Scientist: The target is a helix-turn-helix domain-containing protein from Burkholderiales, possibly just one domain of it: MFDYLSCSTTRSRIVTKEQIINMKIGKVIARKRKIAGYTQEEVAEHLGIGSEAYSRIERGLISPGILKLYELADLFKCGVESFLIEGSRRSSDQAEYISQMIAKNSVVDRQLIIALVEKLSRHLLRKGSKAQKETDDSFMV

The starting binder is a nanobody: QVQLVESGGGLVQAEGSLRLSCLVSGDVEDDDILGWYRQAPGKQREFVARIGGFGIIKYADSVRGRFTISKDNSKKTLYLQMGSLQPEDTAVYYCRLEDNGRYWGQGTQVTVSS

Structure prediction before any mutation:
Amino acid sequence: MFDYLSCSTTRSRIVTKEQIINMKIGKVIARKRKIAGYTQEEVAEHLGIGSEAYSRIERGLISPGILKLYELADLFKCGVESFLIEGSRRSSDQAEYISQMIAKNSVVDRQLIIALVEKLSRHLLRKGSKAQKETDDSFMV
Amino acid sequence: QVQLVESGGGLVQAEGSLRLSCLVSGDVEDDDILGWYRQAPGKQREFVARIGGFGIIKYADSVRGRFTISKDNSKKTLYLQMGSLQPEDTAVYYCRLEDNGRYWGQGTQVTVSS
């Protein structure tokens, strides 16, 4: 008698698009913080908020405001746009992220990175056709 | 859940050396920031050193040049190499996961005799 009248409980567990976006941004924020060498407590102090409130931003439970994103970008010495593009599934955003990553590398090192990306991409495409080989016992027959 | 277990404490003469270890288990990533703190009797717990996954290291001024923090991600172990020890270094030394901030080890006693 009690289960279908509590459909709201099931709906409260649905992850919204906003929560997914906040989790991706929060993960990038956490990565940038760790690269910069700050603790969560230090960043929270810089932003003028509590440590738990900051932790919720990194876990994607609350959205940072645009002003906080600019403060974080300044603190982490990165562009504010990087919080939005680094977790994107769009190939164009992933390409932009790679471009920003390698811009600091020498020409020789960038050429090496590009060669490795090409080889890996070709390998992964070929791996899809190797699904037949995962049935080892029929490999020779 | 995270567990931190310190070891390597003991009694040592002034100017001596000691290496502390902290075994880290549970939901901890290689790039998480780990640190050492210490508490002398009757004093507040104070920062000693921390290390991040990207090799960024910070030391308290009182230990700079004498202590070296390091970690081995394959062994999930944080280290503190303590050199030129003085009686004022006597304290219980704690390992801490700096991310989240709620995980501490139980501590290991270091006693430096004059």

How does it sit on the target?

Colleague: It has no reliable placement. All the structures and binding effects here are computed, not measured. Numbering runs sequentially along each chain, with no antibody scheme.

Scientist: What does D99L do, in the binder's CDR3 loop?

Colleague: Without a settled pose, Asp99 has no known partner. The variant scores below the starting design, which remains our baseline. It is also unplaced, so contacts cannot explain the result.

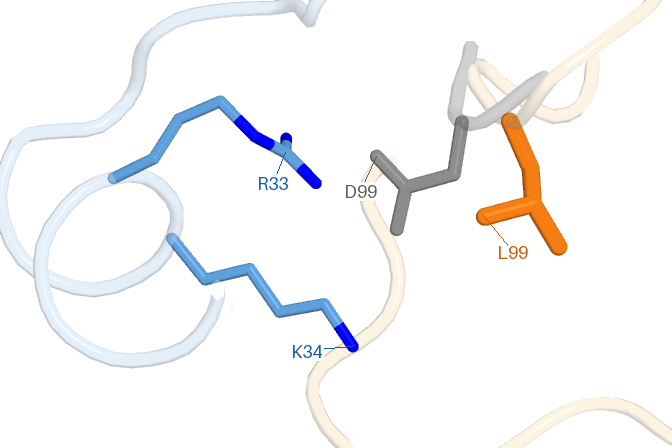
D99L near target Arg33 and Lys34, with the old side chain gray, the new one orange and target residues blue. These views use one predicted model apiece and draw its polar contacts as dashes; the discussion ignores those that don't recur across predictions.

Scientist: And K58H, in CDR2?

Colleague: Lys58 cannot be assigned contacts either. The change is expected to hurt and is dropped. Histidine is shorter and mostly neutral, but no dependable pose shows whether that matters.

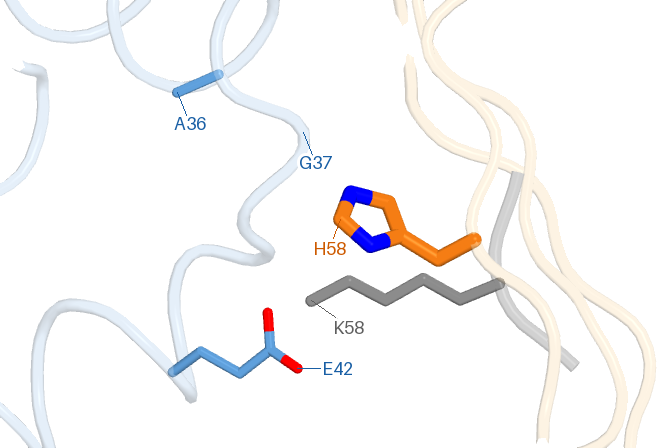
K58H beside target Ala36, Gly37 and Glu42.

Scientist: What about R50K, also in CDR2?

Colleague: Arg50's partners are unknown at this stage. The variant is predicted to bind more weakly, so arginine stays. The charge is preserved, but the pose is still too uncertain to suggest a cause.

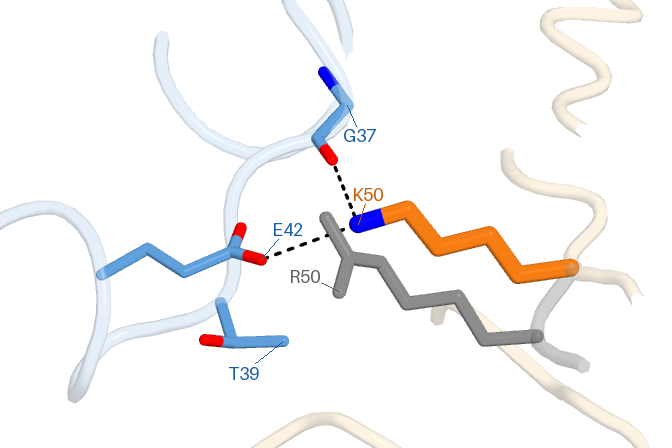
R50K with target Gly37, Thr39 and Glu42.

Scientist: Suppose Asp99, with no defined contacts, becomes glutamate: D99E?

Colleague: That is expected to help, and it becomes the baseline. The nanobody now has a credible pose, with Glu99 forming a salt bridge to the target's helical Arg33, despite the like charge of target Glu58 nearby. The extra methylene probably gives reach that aspartate lacks, while leucine offers no charge.

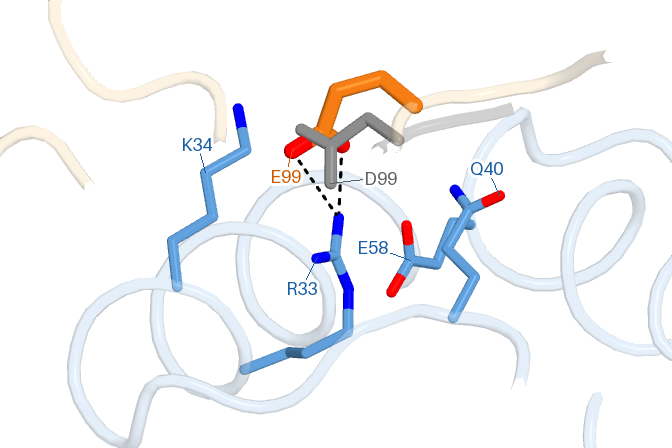
D99E among target Arg33, Lys34, Gln40 and Glu58.

Scientist: How do D32E in CDR1 and R102D in CDR3 fare together?

Colleague: Asp32 makes a salt bridge with target Lys34, while Arg102 has no lasting contact. The pair scores far below the baseline and is discarded. The pose becomes uncertain. Lengthening the acid may spoil its geometry, or the charge reversal may disturb CDR3, but the effects cannot be separated.

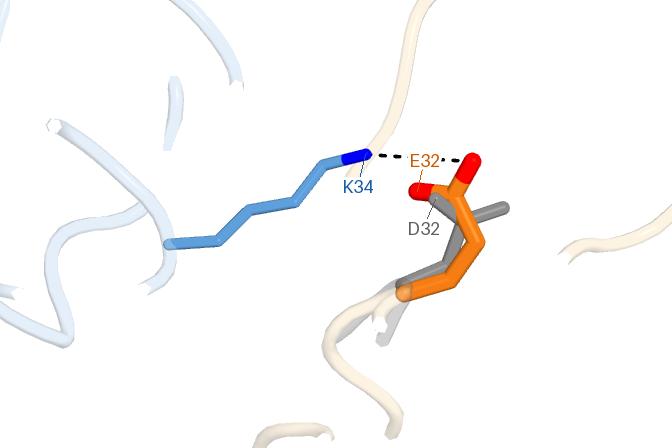
D32E next to target Lys34.

Scientist: And R96Y with N100R, both in CDR3?

Colleague: Arg96 forms a salt bridge with target Glu41. Asn100 hydrogen-bonds to target Gln40 and Ser55, adds a backbone hydrogen bond to Gln40, and rests against Arg59. This variant is predicted to bind much more weakly, so both original residues stay. No clear placement survives. Tyrosine removes a charge pair, and arginine brings bulk and positive charge near Arg59; either could be responsible.

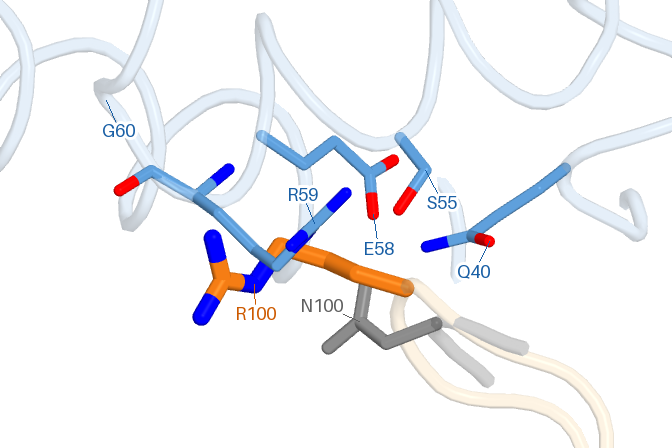
N100R, overlaid on the earlier design's pose, with target Gln40, Ser55, Glu58, Arg59 and Gly60.

Scientist: Glu99 pairs with target Arg33. What happens with E99T?

Colleague: It is expected to hurt badly, and Glu99 is retained. The model no longer settles on a pose. Threonine is short and neutral, which fits the idea that this position needs both length and negative charge.

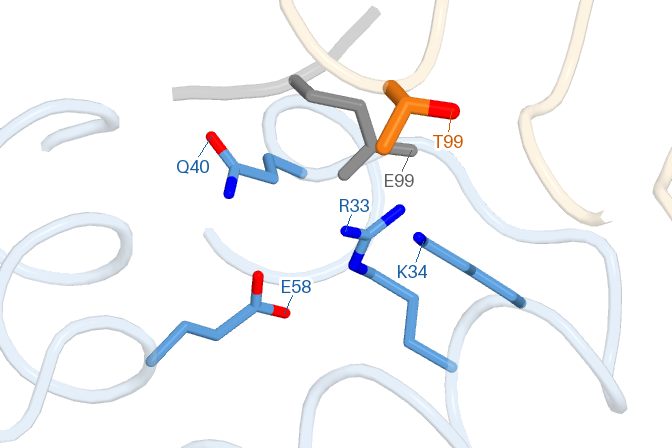
E99T with target Arg33, Lys34, Gln40 and Glu58.

Scientist: What about F54Y, in CDR2?

Colleague: Phe54 lies against the target's helical Lys34 and Ile35. The variant scores above the baseline and replaces it. Tyr54 touches the same residues, so the contacts don't explain the gain. Its hydroxyl may suit a partly exposed site while the ring preserves the packing.

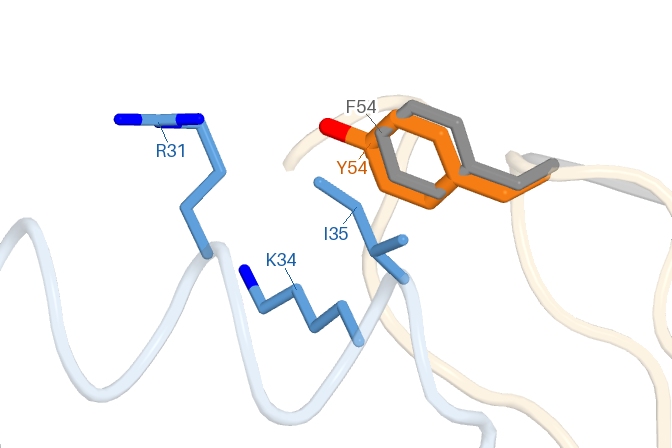
F54Y alongside target Arg31, Lys34 and Ile35.

Scientist: How about I56H in CDR2 together with E98L in CDR3?

Colleague: Ile56 sits against target Ala36 and Gly37, where a helix turns into a loop. Glu98 contacts target Thr39 and lies near the like-charged Glu41. The variant is predicted to bind more tightly, and both changes carry forward. His56 keeps the packing and adds a hydrogen bond to the backbone of target Ile35. Leu98 only grazes Thr39, which the binder's Ile33 now contacts. The new bond, relief of repulsion or the shifted packing could each contribute, so neither change gets sole credit.

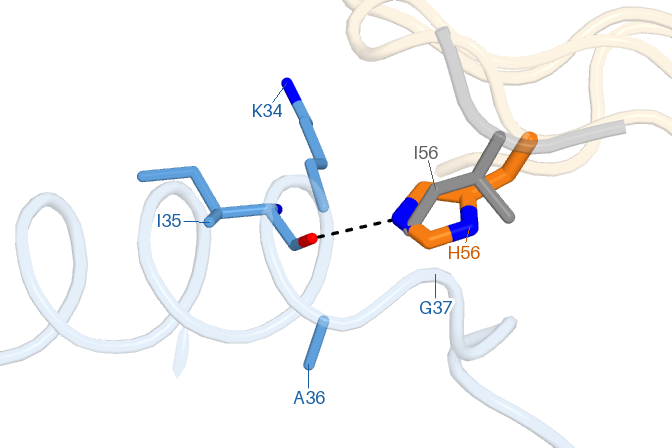
I56H with target Lys34, Ile35, Ala36 and Gly37.

Scientist: What does D31W do, in CDR1?

Colleague: Asp31 both nestles against target Lys34 and forms a salt bridge with it. Tryptophan scores far below the baseline and is not kept. The placement turns unreliable, plausibly because a bulky neutral ring cannot replace that charge pair.

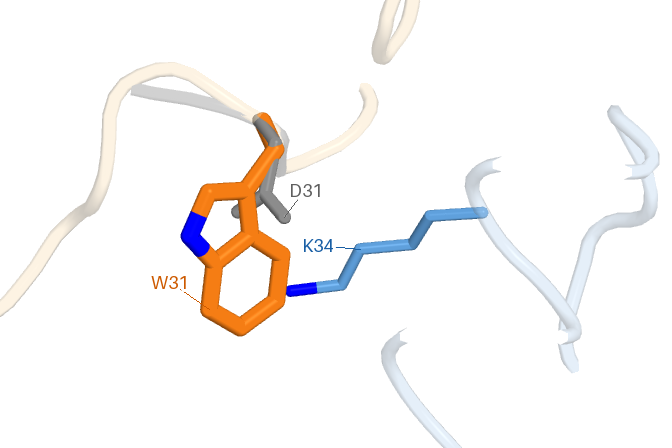
D31W, overlaid on the earlier design's pose, near target Lys34.

Scientist: And D31R, replacing that same partner of Lys34?

Colleague: That is expected to hurt severely, so Asp31 stays. Again there is no trustworthy pose. Arginine would face a positive lysine, and both replacements suggest that a small acid suits this spot.

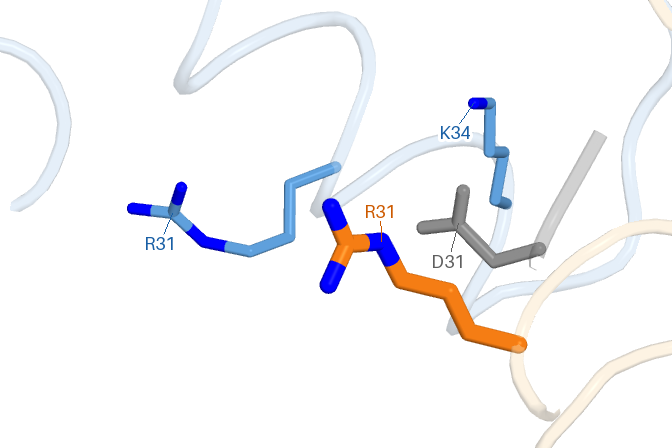
D31R near target Arg31 and Lys34.

Scientist: His56 bonds to the target's Ile35 backbone and touches Ala36 and Gly37. What about H56Q?

Colleague: The variant is predicted to bind more weakly, leaving the baseline unchanged. Gln56 hydrogen-bonds to the backbones of target Lys34 and Ile35 and still touches Gly37, but loses Ala36. An extra hydrogen bond apparently does not make up for the ring's packing.

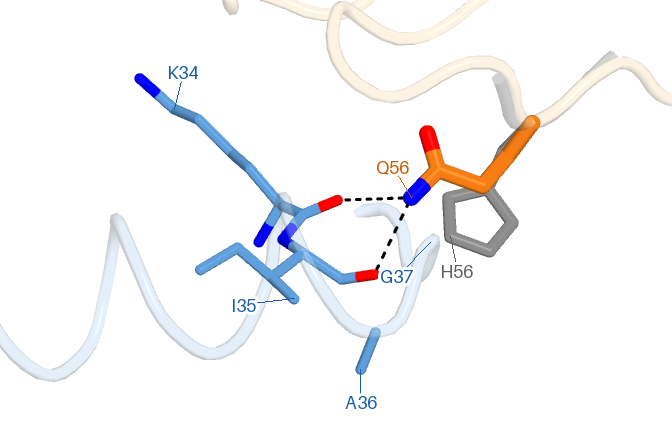
H56Q with target Lys34, Ile35, Ala36 and Gly37.

Scientist: And I33G, in CDR1?

Colleague: Ile33 leans on Thr39 in the target's loop. This change scores below the baseline and is set aside. Gly33 makes no consistent contact, although the binder's Arg102 gains a salt bridge to target Glu41. Lost packing, or a floppier CDR1, probably outweighs that gain.

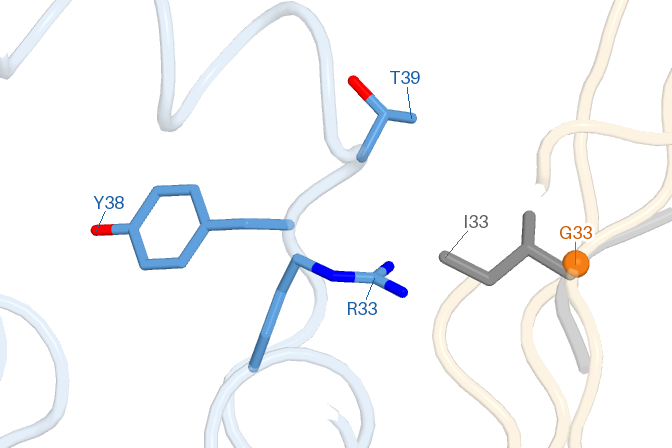
I33G near target Arg33, Tyr38 and Thr39.

Scientist: What does R50K do on the present baseline?

Colleague: Here Arg50 hydrogen-bonds to the backbone of target Gly37, presses against Thr39 and forms a salt bridge with Glu42. The variant is predicted to bind far more weakly, so Arg50 remains. Lysine preserves the Thr39 contact and the salt bridge but loses the backbone bond. Arginine's broad guanidinium group can probably serve both polar partners in a way that a single amine cannot.

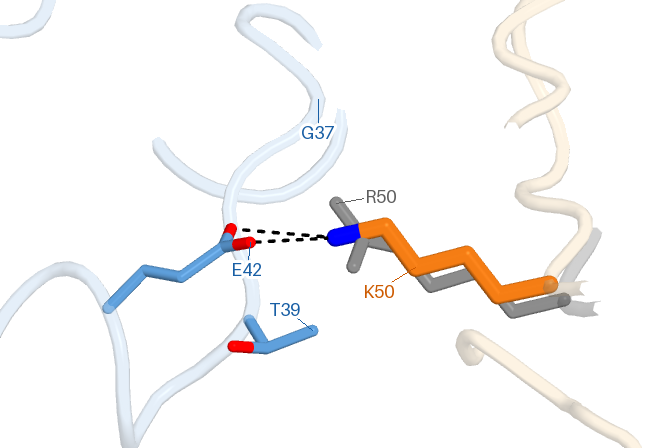
R50K beside target Gly37, Thr39 and Glu42.

Scientist: And H56G, removing the side chain that meets target Ile35, Ala36 and Gly37?

Colleague: It is expected to hurt, and histidine stays. Gly56 has no persistent contact with the target. Taken with glutamine, this suggests the position benefits from combining a hydrogen bond with close packing.

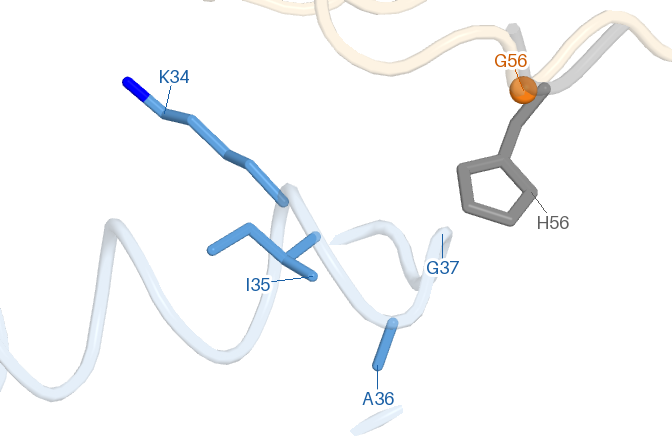
H56G with target Lys34, Ile35, Ala36 and Gly37.

Scientist: Which design comes out best overall?

Colleague: The one carrying F54Y, I56H, E98L and D99E. It scores far above the start and has a confidently predicted interface. Its sequence is: QVQLVESGGGLVQAEGSLRLSCLVSGDVEDDDILGWYRQAPGKQREFVARIGGYGHIKYADSVRGRFTISKDNSKKTLYLQMGSLQPEDTAVYYCRLLENGRYWGQGTQVTVSS

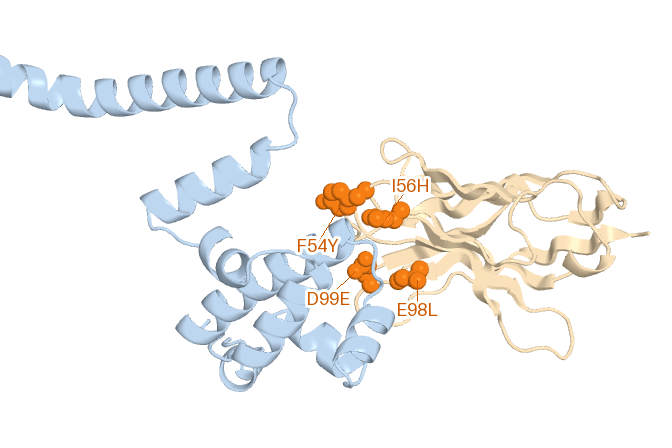
The final complex, with the target pale blue, the binder pale orange and side chains that differ from the start as orange spheres.

Scientist: So what does this target want from a binder?

Colleague: The predictions favor matching the charges on either side of the target's short Gly37 to Thr39 loop. On the positive side, the binder's Asp31 and Asp32 meet Lys34, and the longer Glu99 reaches Arg33. On the negative side, binder Arg50 pairs with Glu42 while bonding to the Gly37 backbone, and Arg96 pairs with Glu41. The binder's small, polar Asn100 engages Gln40 and Ser55. Support for Asp32, Arg96 and Asn100 is less direct, since each changes only as part of a pair.

For packing, they favor tyrosine at binder position 54 against target Lys34 and Ile35, histidine at 56 over the helix end, and a hydrophobic side chain such as isoleucine at 33 against Thr39. They argue against bulky neutral or positive residues at binder position 31, short or uncharged ones at 99, lysine at 50, glutamine at 56, and glycine at 33 or 56.